# Editing a minibinder against a bacterial peptidase S26 domain protein

The target was a bacterial peptidase S26 domain-containing protein, and the sequence used may cover just one domain of it. Its binding site was a largely hydrophobic surface of strands and loops, rich in phenylalanine.

Target sequence: MFKVFEVSGYSLYPLLKEAERIFCIKVFSFSSLKPLDIVVFYKEPQGLMIKQIKSIDQEQYFVVGTNADSIDSRDFGTISKNEIKYKLLFKF

Starting minibinder, 74 residues: SFERALHEQIGLDPSKLGDALALFDIESVREAMLFIFDLYREYRRRGDDAQARRAYALFEAFREFYLRLLAAAQ

Structure prediction before any mutation:
């Protein structure tokens, strides 16, 4: 239900810095998500990824990193809600 | 209100609170409540008033949610 992750990489730098820890809540089917939410999702072949929601259209989520090297929706398109596993609540 | 805080912070629509009560593990909610309170104290210590207020609001919401889970377990 709740999970702590350690940030790896730079795709959300400087919003999230490498080695920061984040406290997250599971995203349920009844959860609503909004732009600027930071989410953890699974995407083949990259695996577990963390990005920020930029826009939402009909349950399709356009997710982006803040770093120019980010591999995100600009590369692979939108993701669906069932691919989104966690939402960031706090970094510490 | 606690429903508003849950909706704003974790996306829990107030109309789905009954579904959430059936799915949320009471010990997980208790642990999260206590962890968020520790974050509140740390944000206050750092002088981060915005995050401290956000953490305290969510702590209060989880405390109410935890109390409802306890009552439902009776």
């Amino acid at each position: 239900m709740f999970k702590v992750f350690e940030v790896s990489g730079y795709s959300l730098y400087p919003l999230l810095k490498e080695a920061e820890r984040i406290f997250c809540i599971k995203v349920f089917s009844f959860s609503s998500l909004k732009p600027l939410d930071i989410v953890v999702f699974y995407k083949e072949p990259q695996g577990l990824m963390i990005k920020q929601i930029k826009s939402i259209d009909q349950e399709q989520y356009f997710v982006v990193g803040t770093n120019a090297d980010s591999i995100d929706s600009r590369d692979f398109g939108t993701i669906s809600k069932n691919e989104i596993k966690y939402k960031l609540l706090f970094k510490f | 209100s606690f429903e508003r805080a849950l909706h704003e912070q974790i996306g829990l629509d107030p109309s789905k609170l009954g579904d959430a009560l059936a799915l949320f593990d009471i010990e997980s909610v208790r642990e999260a409540m206590l962890f968020i309170f520790d974050l509140y104290r740390e944000y206050r210590r750092r002088g981060d008033d915005a995050q401290a207020r956000r953490a305290y609001a969510l702590f209060e919401a989880f405390r109410e949610f935890y109390l409802r889970l306890l009552a439902a377990a009776q």

Every verdict on binding came from a predicted score and every structure from a model; nothing was measured. Each mutant was built on, and compared with, the best binder so far, called the template.

## Mutant 1: I10→M/F24→W/F35→D

I10→M/F24→W/F35→D scored far below the starting template. Binder I10 had rested on target I25 and L89, binder F24 on target M1 and F28, and binder F35 on target F23 and F92. The mutant could not be placed reliably. Putting a charged aspartate between aromatic rings was a plausible cost, though no edit was isolated.

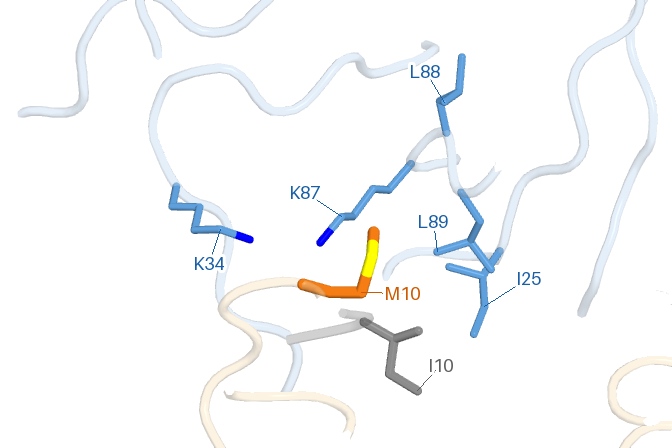
I10→M overlaid on the template's pose, with the old side chain gray, the new one orange, and target I25, K34, K87, L88 and L89 blue. These views use one predicted model apiece and draw its polar contacts as dashes; the discussion ignores those that don't recur across predictions.

## Mutant 2: L12→F/F24→W/F35→Y

L12→F/F24→W/F35→Y fell far below the template, and its position on the target was uncertain. Binder L12 had lain against target F30. Each edit enlarged a side chain already touching the target, so crowding may have contributed.

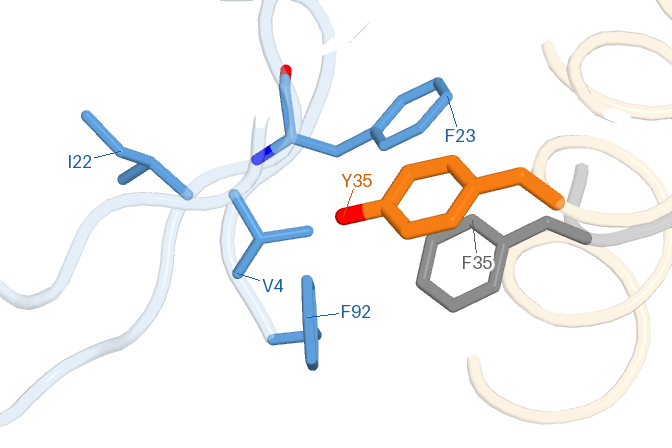
F35→Y on the template's pose, with target V4, I22, F23 and F92.

## Mutant 3: F24→P

F24→P scored far below the template, with no dependable model of the complex. Proline removed the ring that had met target M1 and F28 and restricted the backbone of a binder loop. Either effect could explain the drop.

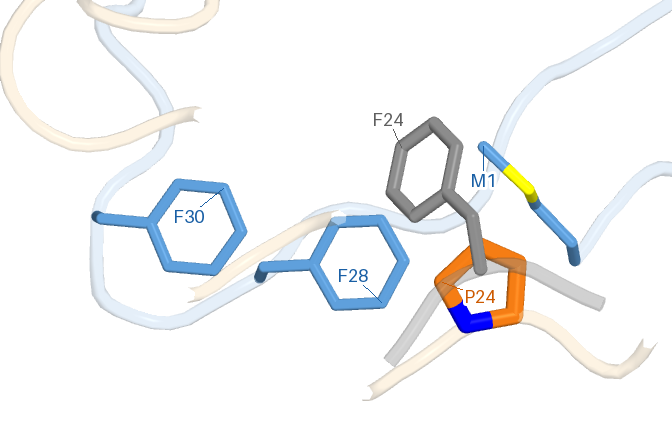
F24→P beside target M1, F28 and F30.

## Mutant 4: Q9→L/A32→V/L39→F

Q9→L/A32→V/L39→F came in below the template. The backbone of binder Q9 had hydrogen-bonded to target K87. In binder helix 3, A32 had touched target F2, and L39 target F90 and F92. Extra bulk on this helix may have fitted poorly, but the new contacts were unresolved.

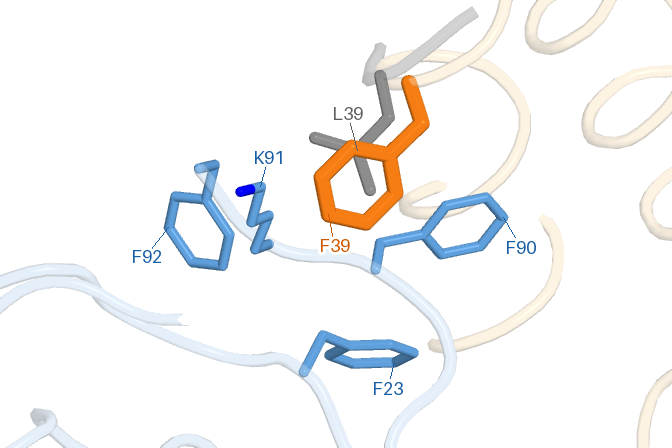
L39→F with target F23, F90, K91 and F92.

## Mutant 5: F24→G/F35→L/F62→Y

The score for F24→G/F35→L/F62→Y was far below the template's, and no clear binding mode emerged. The edits removed interface rings at binder positions 24 and 35 and added a hydroxyl where binder F62 had met target F2. Lost hydrophobic packing was a likely cause.

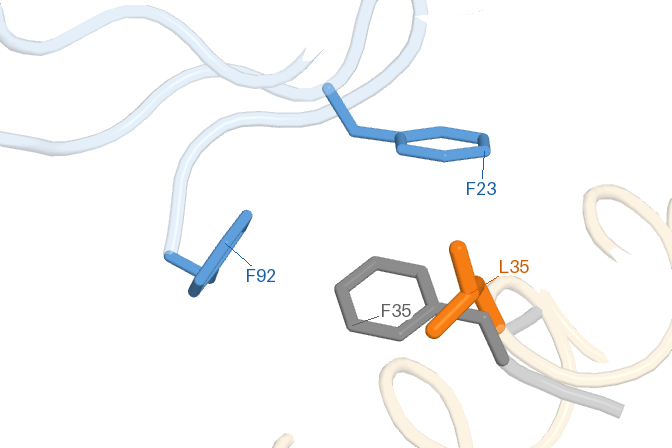
F35→L superposed on the template's pose, near target F23 and F92.

## Mutant 6: G11→T/D13→L/S28→M

G11→T/D13→L/S28→M scored below the template. Binder G11 had hydrogen-bonded through its backbone to target S32, binder S28 had touched target M1 and F2, and binder D13 had no lasting contact. Branched threonine may have strained the loop, although the complex was too uncertain to tell.

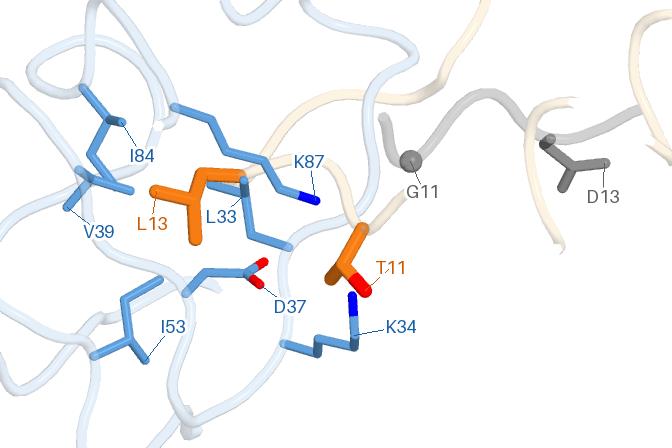
G11→T and D13→L on the template's pose, with target residues including L33, K34, D37 and K87.

## Mutant 7: L23→G

With L23→G, the binder dropped below the template and lacked a trustworthy placement. The leucine had reached from helix 2 to target F30. Glycine offers no side chain for that contact and tends to destabilize helices, and both may have mattered.

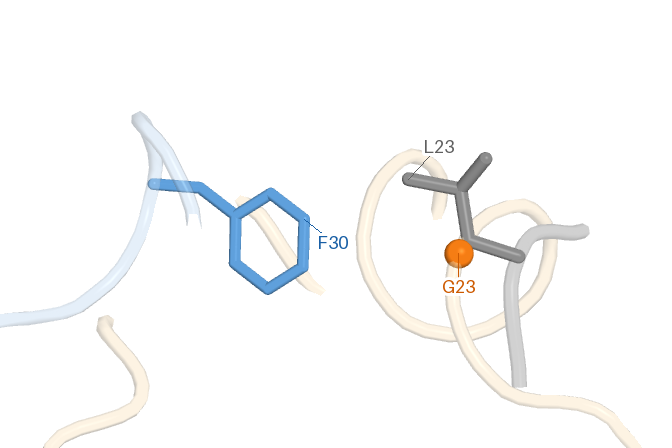
L23→G next to target F30.

## Mutant 8: G11→Y

G11→Y scored far below the template, leaving the bound arrangement unclear. Glycine's small size and flexibility probably let this binder loop bring its backbone up to target S32, a reading that also fitted the earlier threonine mutant.

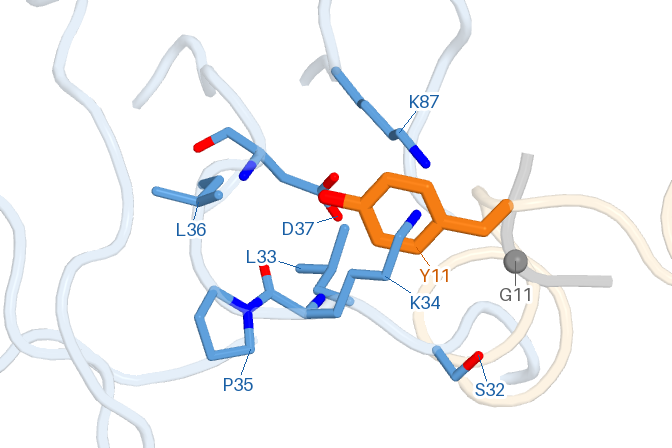
G11→Y laid onto the template's pose, with target S32 through D37 and K87.

## Mutant 9: L39→F

On its own, L39→F scored below the template and gave no reliable complex. This edit was therefore enough to lower the score without its partners from mutant 4. A rigid ring may have fitted against target F90 and F92 less well than leucine.

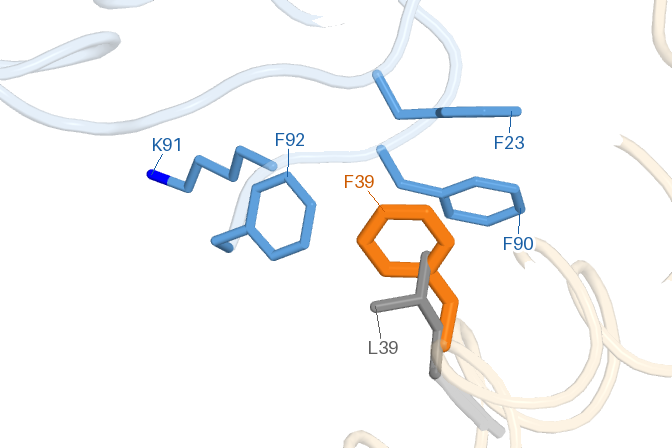
L39→F among target F23, F90, K91 and F92.

## Mutant 10: L23→I

L23→I scored above the starting design and became the template. Isoleucine kept the contact with target F30 and also reached target F28. Binder H7 gained a hydrogen bond to target S32, and binder F24 extended its packing to target F2 and I25.

In exchange, the backbones of binder E8 and Q9 lost their bonds to target K34 and K87, and binder I10 eased away from target I25. The differently branched side chain seemed to help the binder settle against the target's aromatic loop.

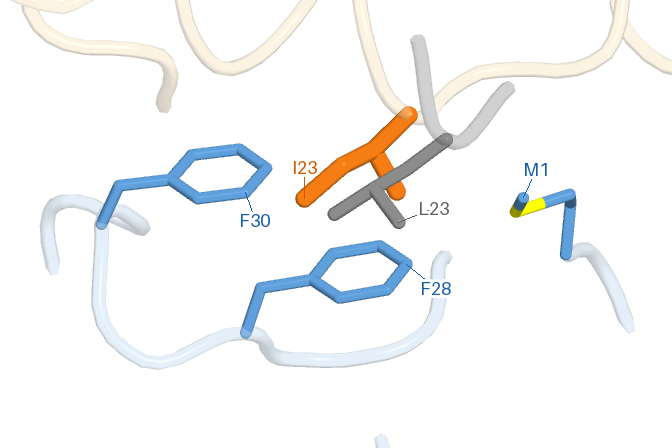
L23→I with target M1, F28 and F30.

## Mutant 11: R54→I

R54→I landed far below the new template, without a convincing placement. The arginine, in binder helix 4, had lain on target F90. Its long chain and flat, charged tip can both engage an aromatic ring, which the shorter isoleucine probably could not reproduce.

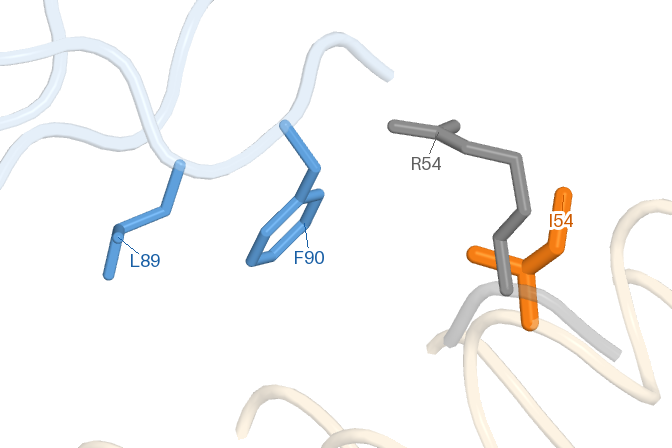
R54→I near target L89 and F90.

## Mutant 12: A20→V/I23→A/F62→L

A20→V/I23→A/F62→L scored above the template, and all three edits were carried forward. Binder V20 and A23 both touched target F30, although position 23 no longer reached target F28. Binder L62 stayed on target F2 but gave up target F23 and L89. Elsewhere, binder D13 formed a backbone-to-backbone hydrogen bond with target F30, and binder S28 left target F2.

Moving bulk from position 23 to 20 may have seated target F30 better, but the edits were not tested separately.

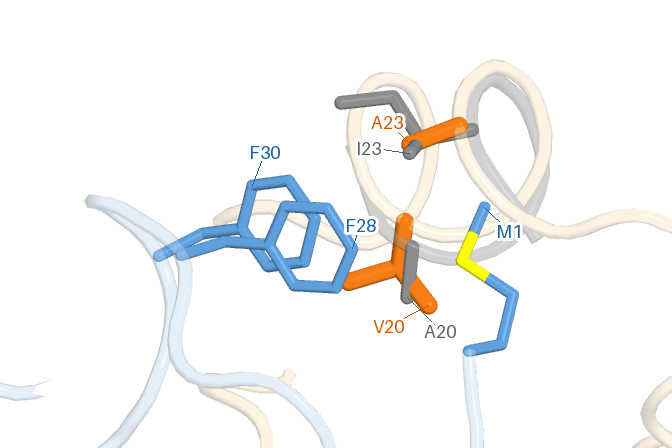
I23→A and A20→V beside target M1, F28 and F30.

## Mutant 13: L12→I

L12→I put the score below the template's. Isoleucine touched target F30 as leucine had, but the backbone bond between binder D13 and target F30 disappeared. Branching close to the main chain may have nudged the neighbouring residue out of alignment.

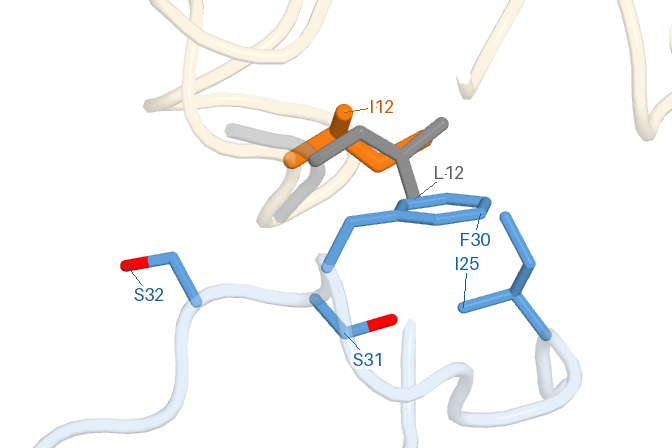
L12→I with target I25, F30, S31 and S32.

## Mutant 14: A55→F

A55→F scored far below the template. Both side chains contacted target F90, but in the mutant, binder Y43, L58 and L62 came away from target F90, L89 and F2, respectively. Binder A23 picked up target F28 and binder R54 bonded to the backbone of target L89, apparently without compensating. The large ring probably displaced its neighbours.

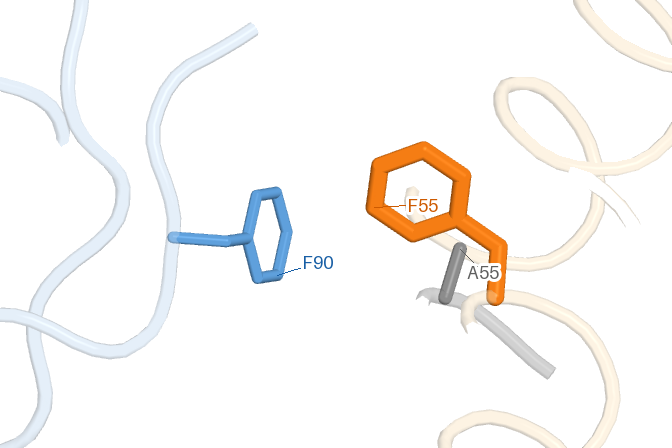
A55→F against target F90.

## Mutant 15: I36→V/R54→P/L62→H

Together, I36→V/R54→P/L62→H scored far below the template, and the new contacts could not be established. The original residues had touched target F23, F90 and F2, respectively. A shorter side chain at 36, a proline within helix 4 and a polar ring at 62 were all possible causes.

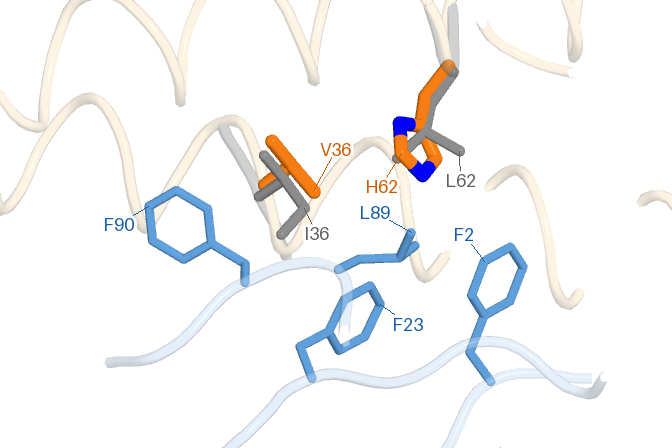
L62→H and I36→V on the template's pose, with target F2, F23, L89 and F90.

## Mutant 16: I10→V/S28→F/A55→V

I10→V/S28→F/A55→V ended far below the template, with its docking in doubt. Binder I10 had only grazed target I25 and L89, while binder S28 and A55 had met target M1 and F90, respectively. Crowding at position 55 would agree with mutant 14, but the other edits could also have been responsible.

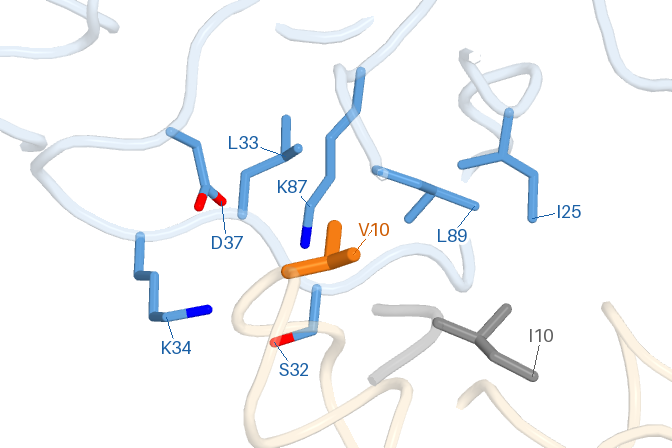
I10→V overlaid on the template's pose, with target residues including I25, S32, K87 and L89.

## Mutant 17: I10→Y

I10→Y scored far below the template. Tyrosine turned the glancing contact with target I25 and L89 into steady packing, and binder A23 reached target F28. However, binder H7 and D13 lost their hydrogen bonds to target S32 and F30, and binder F24 slipped off target F30. Filling this space seemed to disturb the fit along the target loop.

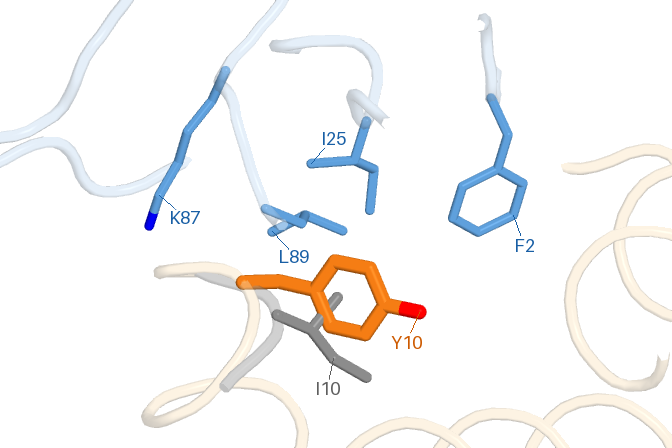
I10→Y with target F2, I25, K87 and L89.

## Mutant 18: E64→L

E64→L scored above the template and was kept. Neither glutamate nor leucine at this helix 4 position made a persistent contact with the target, so the contacts did not explain the gain.

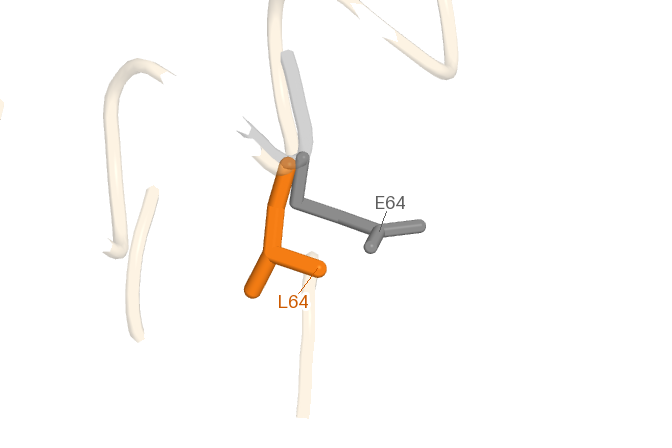
E64→L, with no target residue near enough to draw.

## Mutant 19: L39→M

L39→M took the score far below the template's. The binder shifted, and methionine met target V4, R21 and F92, whereas leucine had met target F90 and F92. Binder Q9 gained contact with target K87, and binder I36 and Q51 with target F92. Binder H7, G11 and D13 lost their hydrogen bonds to the target's F30–S32 loop. Taken with L39→F, this suggested that leucine's shape mattered beyond its hydrophobicity.

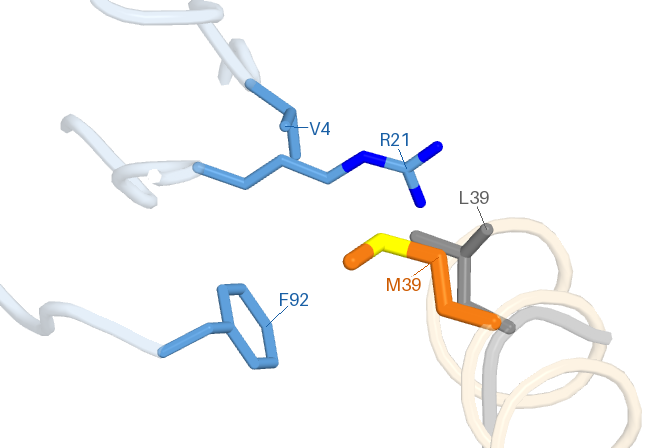
L39→M with target V4, R21 and F92, the template laid onto the mutant's pose.

## The resulting design

The best design was mutant 18, which carried A20→V/L23→A/F62→L/E64→L relative to the start. It scored far above the starting binder, and its interface was predicted with confidence.

Final sequence: SFERALHEQIGLDPSKLGDVLAAFDIESVREAMLFIFDLYREYRRRGDDAQARRAYALFEALRLFYLRLLAAAQ

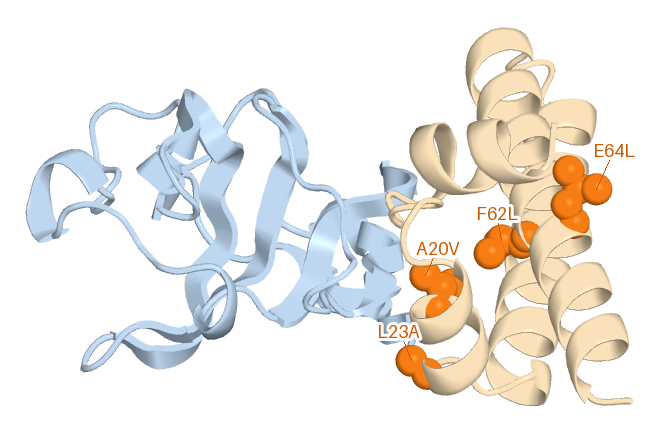
The whole final complex, with the target pale blue, the binder pale orange and the side chains changed from the start as orange spheres.

## What the predictions favored

The predictions favored a binder that enclosed target F30 with L12, K16, D19, V20, A23 and F24, while binder H7, G11 and D13 hydrogen-bonded to the same target loop. They preferred glycine at binder position 11, leucine at 12 and phenylalanine at 24. Position 23 did well as isoleucine, or as alanine alongside V20 and L62, and poorly as glycine.

Across the target's strands, they favored a closely fitted, mostly hydrophobic face. Binder A32, F35 and I36 covered target F23, and binder L62 met target F2. Around target F90, the preferred binder residues were leucine at 39, a long arginine at 54 and a small alanine at 55, accompanied by the untested Y43 and L58.

The predictions argued against large rings at binder positions 10, 11, 39 and 55, methionine at 39 and proline at 24. Every mutant that replaced binder F35 also scored far lower, though always with other edits present. New packing was not favored when it came at the expense of the hydrogen bonds to target F30 and S32.